# Designing a minibinder for an archaeal lipocalin-domain protein

The target is a lipocalin/cytosolic fatty-acid binding domain-containing protein from Archaea.

Target sequence: MSEITEGTWFAYQLTASRGGRSHNEPSIEKYTVAKIDGDSVTVKLEVNAVPKGELHTTKDCGSYIFSLEGLEKKGAENIKTQFGHVYANIYEFNGGGRSERVFLGKDNVVFRDVRTVMQEDGSLYTENRELCWTSMKL

Starting binder: SNLSIEEKRKVLQLIIGFYYAHDLKPKDSDDPKVVRGLAEGLRQIGYDLSEAEVQRKFRAVVRRIQRARENGESVDNFDDVLDA

Backbone model:
Amino acid sequence: MSEITEGTWFAYQLTASRGGRSHNEPSIEKYTVAKIDGDSVTVKLEVNAVPKGELHTTKDCGSYIFSLEGLEKKGAENIKTQFGHVYANIYEFNGGGRSERVFLGKDNVVFRDVRTVMQEDGSLYTENRELCWTSMKL
Amino acid sequence: SNLSIEEKRKVLQLIIGFYYAHDLKPKDSDDPKVVRGLAEGLRQIGYDLSEAEVQRKFRAVVRRIQRARENGESVDNFDDVLDA
């Protein structure tokens, strides 16, 4: 299947670092498309199998589970993933000491999401999300 | 196993991800249907391991997670079970 539907889920390995050093163990974030109602999408979030609530997105935001609102397409490249090399469109925001980069592959699959926030001491706090499991056939 | 150290780390990380993504319980590492599903998933990603190897690694991951939970510790890597 190559289409995101109700029940489709994506699991990401989240690693966080500050100043280039990891702060905590990797966490597994699982995003499940729980409901699609027209263009509205309800997404359930679990972290290490613990429910953390719901996100409300839209189909028009891009990936259904990650909003691309405010991000600008900056190009495309082949990236190395746990599923081999994939061709991904790169969407990016950079401003106000914050950045986000989304690697959007075929069929609206986000393979990687990198978020960075500059801390008061000038160091960078980075969250790297890398796709590890999904119900979709890739 | 002919896996490099980095490949072994990736396999363990994928097993951890599988465990949490499917909301599995410790006893599931003994369930042949679950082990077979994990082995098939790993094979599709490019890691062709026997079910016996997968089960050994899966059990090692589960035991490591349980010990950390019991001791109130966080686990920042699984290098101590790389050779499972």

Every structure and binding outcome here is a computed prediction, untested by experiment.

(1) Changing N to D at position 77, in a binder loop, results in a predicted loss of binding. N77 has no stable contact with the target, and the negatively charged D77 only grazes target N24. Elsewhere, binder K10 gains a salt bridge to target E130, so the contacts do not explain the loss.

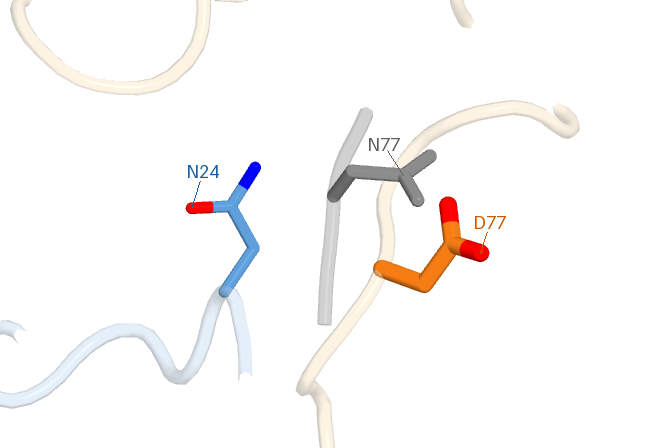
N to D at position 77 near target N24, with the old side chain in gray, the new one in orange and target residues in blue. Only one of the repeated predictions is pictured each time, with dashes for its possible hydrogen bonds; some don't hold up in repeat predictions, and the text doesn't count them.

(2) Following K to T at position 10, F to V at 18 and Y to V at 20, all in its first helix, the binder is predicted to bind far more weakly. K10 has no lasting contact to lose, but F18 rests on target W133, and Y20 on target I28 and N48. The variant cannot be placed reliably. Valine may be too short to replace the rings, though no single change can be blamed.

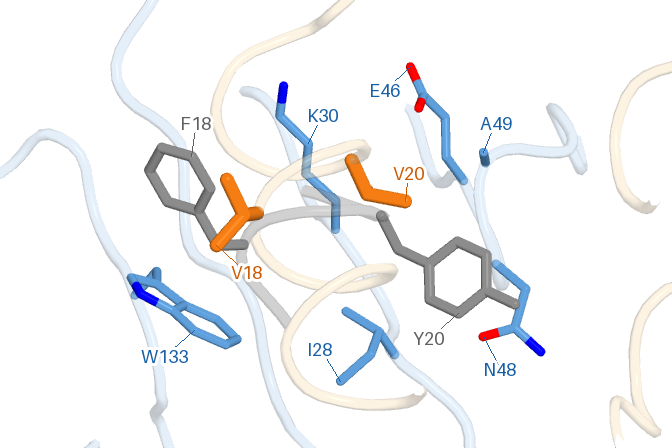
Y to V at position 20 and F to V at 18, with target I28, N48 and W133.

(3) With G to E at position 17, predicted affinity drops sharply. This first-helix glycine lies just within reach of target I28, C132 and W133, and the glutamate version finds no convincing bound arrangement. A long, charged side chain probably fits poorly in that tight, nonpolar space.

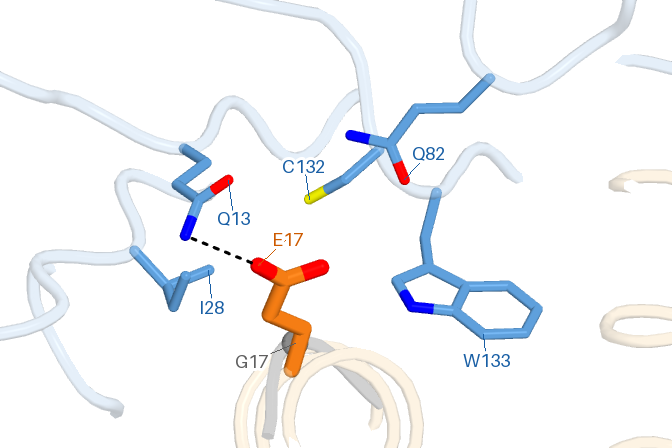
G to E at position 17, with target I28, C132 and W133.

(4) The variant with Y to F at position 20 is predicted to perform far worse than the best design so far, still the starting binder. Y20 lies against target I28 and N48, and removing just its hydroxyl leaves the complex uncertain. The polar tip may suit the surroundings of N48, but no modelled hydrogen bond accounts for so large an effect.

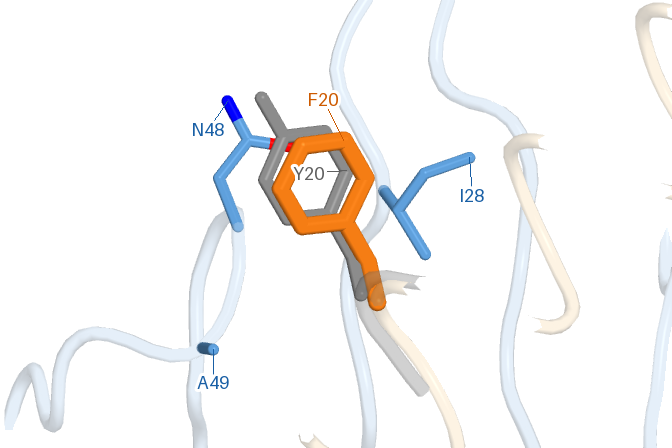
Y to F at position 20, with target I28, N48 and A49.

(5) The outcome of I to Q at position 16 and G to I at 17 is a large loss of predicted binding. Both original residues brush target I28, with G17 also near C132 and W133, and no dependable placement remains afterward. Branched isoleucine may crowd position 17, although the added polarity at 16 could also matter.

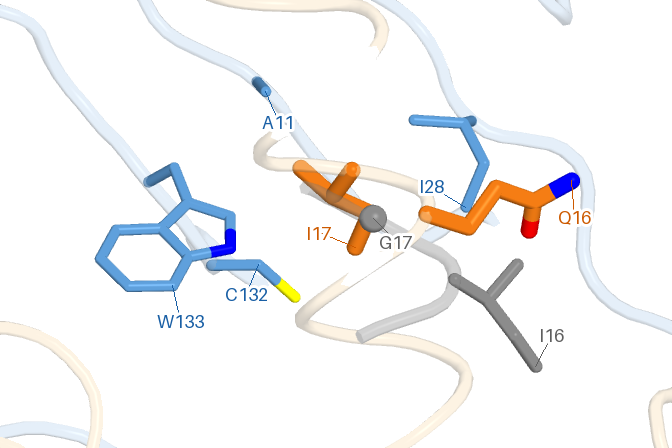
G to I at position 17 and I to Q at 16, with target A11, I28, C132 and W133.

(6) After Y to S at position 20, the binder is expected to bind much more weakly. Serine has a hydroxyl but lacks the ring that covers target I28 and N48, and the binder has no clear docking position. Together with the phenylalanine result, this suggests that tyrosine's ring and hydroxyl both contribute.

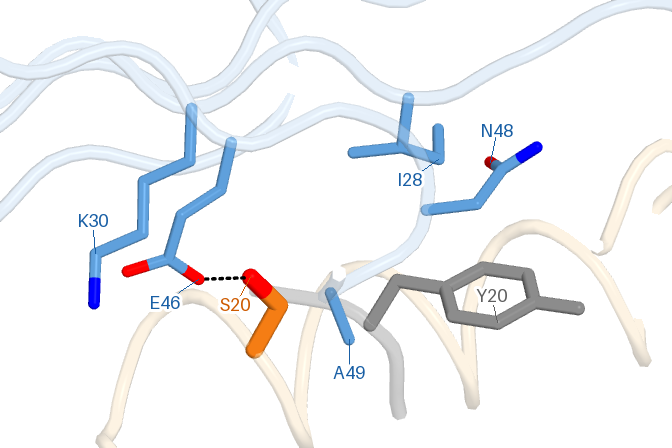
Y to S at position 20, with target I28, N48 and A49.

(7) With L to K at position 42, in the binder's third helix, computed affinity falls steeply. L42 only skims target W133, yet the lysine variant yields no trustworthy complex. So light a contact hardly explains this; the charge might disturb the binder's own helix packing.

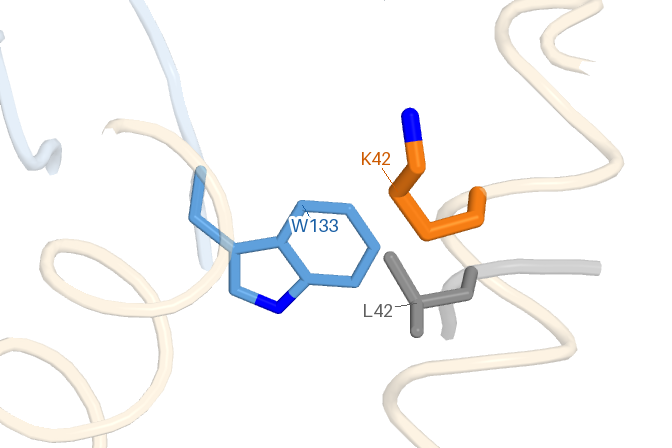
L to K at position 42 beside target W133.

(8) The variant combining K to Y at position 10, Q to G at 13 and Y to L at 20 is predicted to do worse than the best design so far. Y10 meets target Q13 and hydrogen-bonds to target E130, G13 loses the backbone hydrogen bond with target Q13, and L20 touches target N48 and A49 but leaves I28.

The binder also shifts. Its H22 and V75 gain contacts, but its L14 and I45 stop packing against target W133, and its D79 approaches the likewise negative target E25. The new contacts apparently fail to cover these costs.

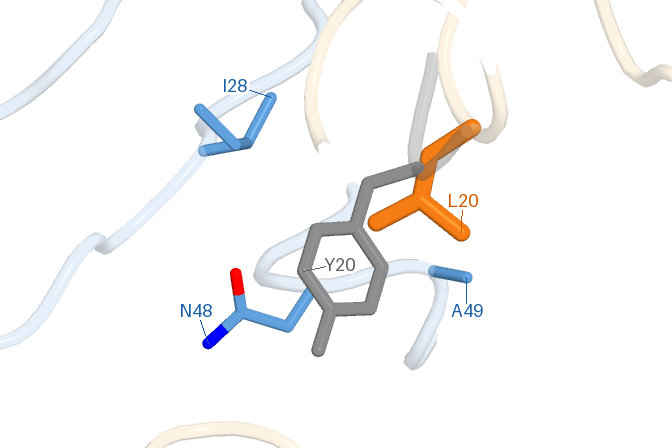
Y to L at position 20, with target I28, N48 and A49.

(9) The outcome of K to T at position 10, Q to M at 13 and F to Y at 18 is a predicted gain in binding. T10, like K10, has no regular partner, and Y18 keeps an aromatic ring on target W133. M13 retains the backbone hydrogen bond with target Q13 and adds packing against target Q13 and P26. Its flexible, nonpolar side chain is a plausible contributor, but it is not tested alone. All three changes carry forward.

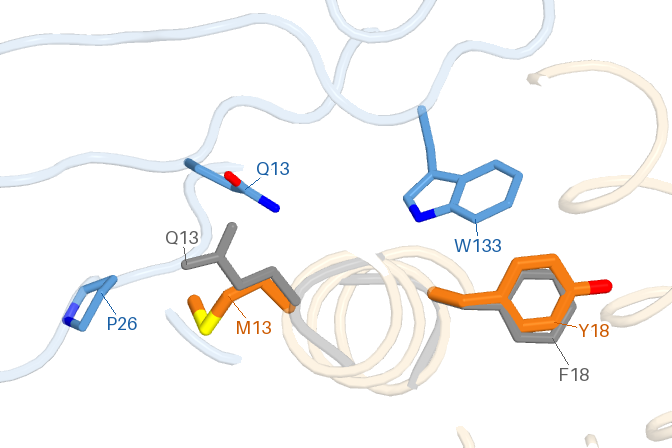
Q to M at position 13 and F to Y at 18, with target Q13, P26 and W133.

(10) Following A to G at position 21 and G to I at 41, modelled binding is far weaker. Beforehand, A21 sits against target W9 and makes a backbone hydrogen bond with target K30, while G41 grazes target W133. Afterward there is no reliable fit. Glycine removes a packing methyl and can loosen a helix, while isoleucine may crowd W133, so either could be responsible.

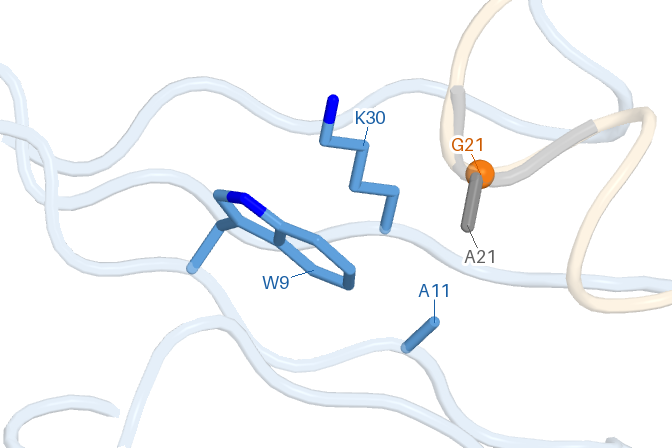
A to G at position 21, overlaid on the earlier design's pose, with target W9, A11 and K30.

(11) With G to A at position 41, predicted affinity holds about steady. The new methyl on the third helix packs against target W133, but binder L38 loses its contact with that residue. This looks like an even trade, and the change is not kept.

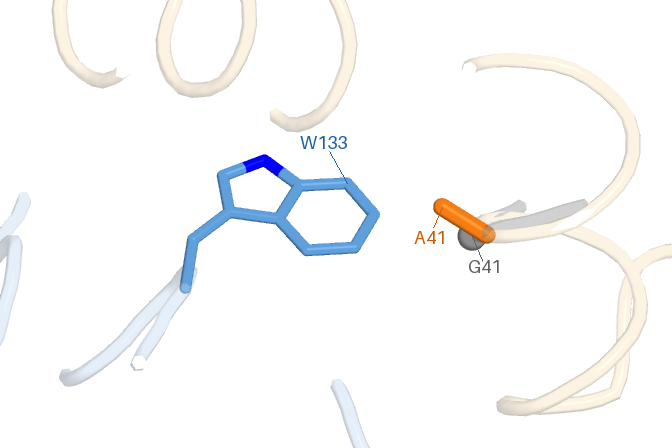
G to A at position 41 beside target W133.

(12) The variant with M to L at position 13, Y to R at 20 and L to Q at 38 fares far worse in prediction than the best design so far. The original residues cover target Q13 and P26, I28 and N48, and W133, respectively. Their replacements give no credible complex. Adding charge and polarity at packing positions may be costly, but the three effects cannot be separated.

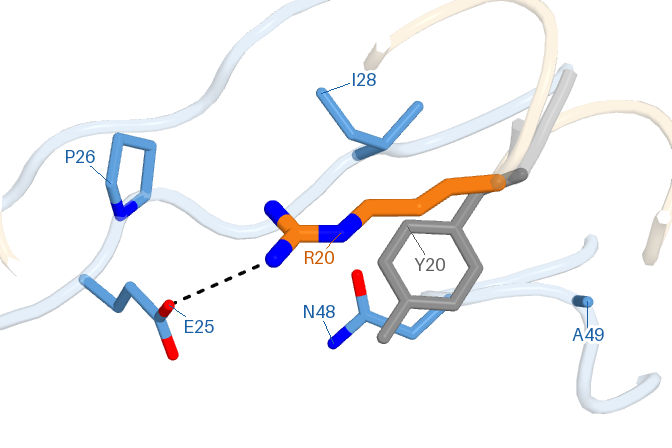
Y to R at position 20, with target E25, P26, I28, N48 and A49.

(13) Changing Y to S at position 20, this time in variant 9, brings a large predicted loss of binding. The ring against target I28 and N48 is gone, and the binder's placement is again unresolved. The changes at 10, 13 and 18 evidently cannot compensate.

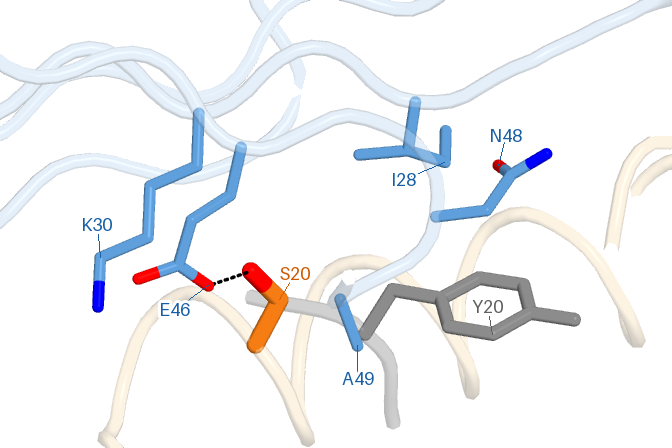
Y to S at position 20, with target I28, K30, E46, N48 and A49.

(14) After G to F at position 17 and G to Y at 41, the binder is predicted to bind much more weakly. Both glycines lie close to target W133, and with rings in their place no convincing interface forms. One or both bulky side chains probably hold the helices away from the target.

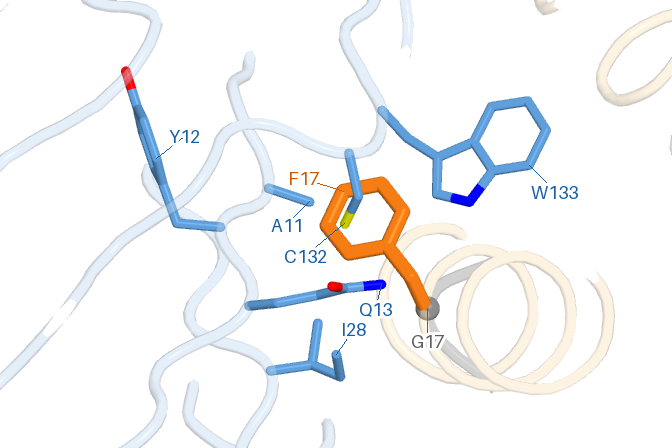
G to F at position 17, overlaid on the earlier design's pose, with target I28, C132 and W133.

(15) With Y to S at position 20, D to M at 23 and V to H at 75, expected affinity goes down sharply. In the binder's loops, D23 starts out against target A49, and V75 makes a backbone hydrogen bond with target E25. The variant's contacts are too uncertain to read. Serine at 20 is already very damaging alone, so this says little about the loop changes.

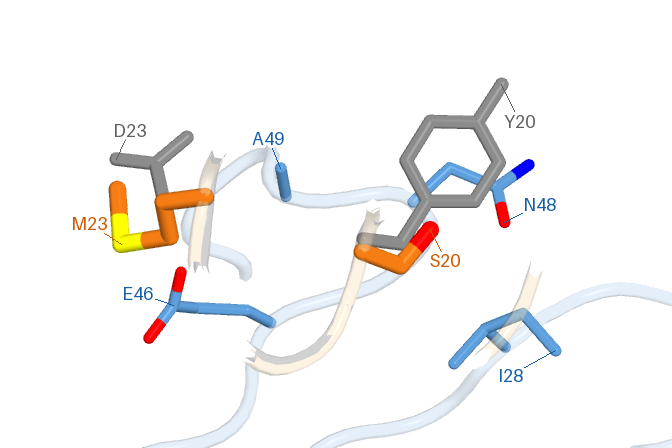
Y to S at position 20 and D to M at 23, overlaid on the earlier design's pose, with target I28, E46, N48 and A49.

(16) The variant with G to A at position 17 and D to K at 76 is predicted to outperform the best design so far. A17 packs against target I28 and C132, which glycine only brushes, suggesting room for a methyl group. In the binder's loop, K76 lightly touches target E25 and P26, replacing a negative charge near E25 with a positive one. Either change could help.

Nearby, binder I45 trades target F83 for Q82, while binder M13 and L38 lose their packing with target P26 and W133, respectively. Both changes carry forward.

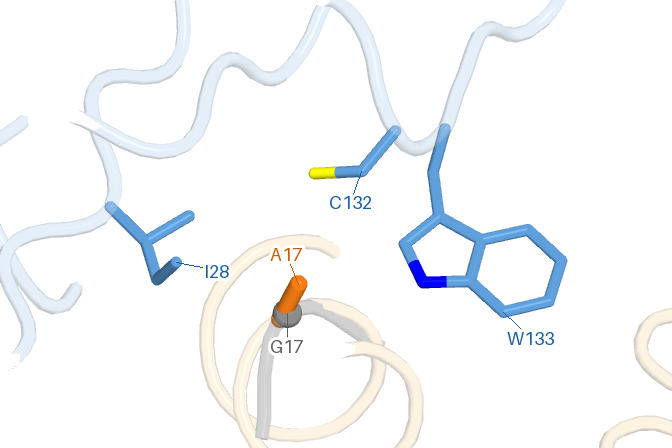
G to A at position 17, with target I28, C132 and W133.

(17) The outcome of I to K at position 45 is a gain in predicted binding. From the third helix, I45 leans on target Q82 and W133. K45 keeps the W133 packing and adds hydrogen bonds to the backbone of target Q82 and C132. Lysine probably suits this spot because its hydrocarbon stem can lie along the ring while its amino group reaches backbone oxygens. Binder M13 also regains target P26, while binder A17 loses its packing with target C132. The change is kept.

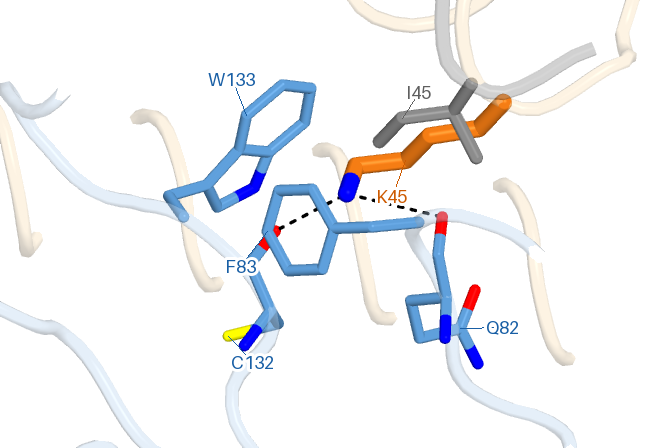
I to K at position 45, with target Q82, F83, C132 and W133.

Variant 17 is the best design overall, with a confidently modelled interface and far better predicted binding than the start. Its new residues are T10, M13, A17, Y18, K45 and K76.

Final binder: SNLSIEEKRTVLMLIIAYYYAHDLKPKDSDDPKVVRGLAEGLRQKGYDLSEAEVQRKFRAVVRRIQRARENGESVKNFDDVLDA

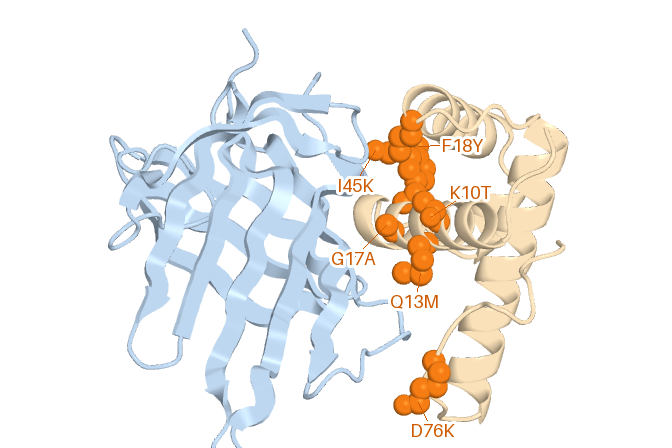
The final complex, with the target in pale blue, the binder in pale orange and side chains that differ from the start as orange spheres.

The predictions favor a binder whose first helix lays nonpolar and aromatic side chains across the target's strands and neighboring loops. Binder L14 and Y18 cover target W133, binder A21 and H22 meet target W9, and binder M13 reaches target Q13 and P26. Position 20 favors tyrosine against target I28 and N48, and position 17 a small residue such as alanine. Beyond that helix, the favored design has lysine at 45, combining packing with hydrogen bonds to the target's backbone. It also has lysine at 76, although that residue's hydrogen bond with target E25 runs between backbones, and the benefit of its charge is uncertain.

The same predictions argue against replacing binder Y20, even with phenylalanine, and against glutamate at 17 or lysine at 42. Bulky residues at 17 and 41 also look risky, though they appear only alongside other changes. Where the helices approach target W133 this closely, glycine or alanine looks safest.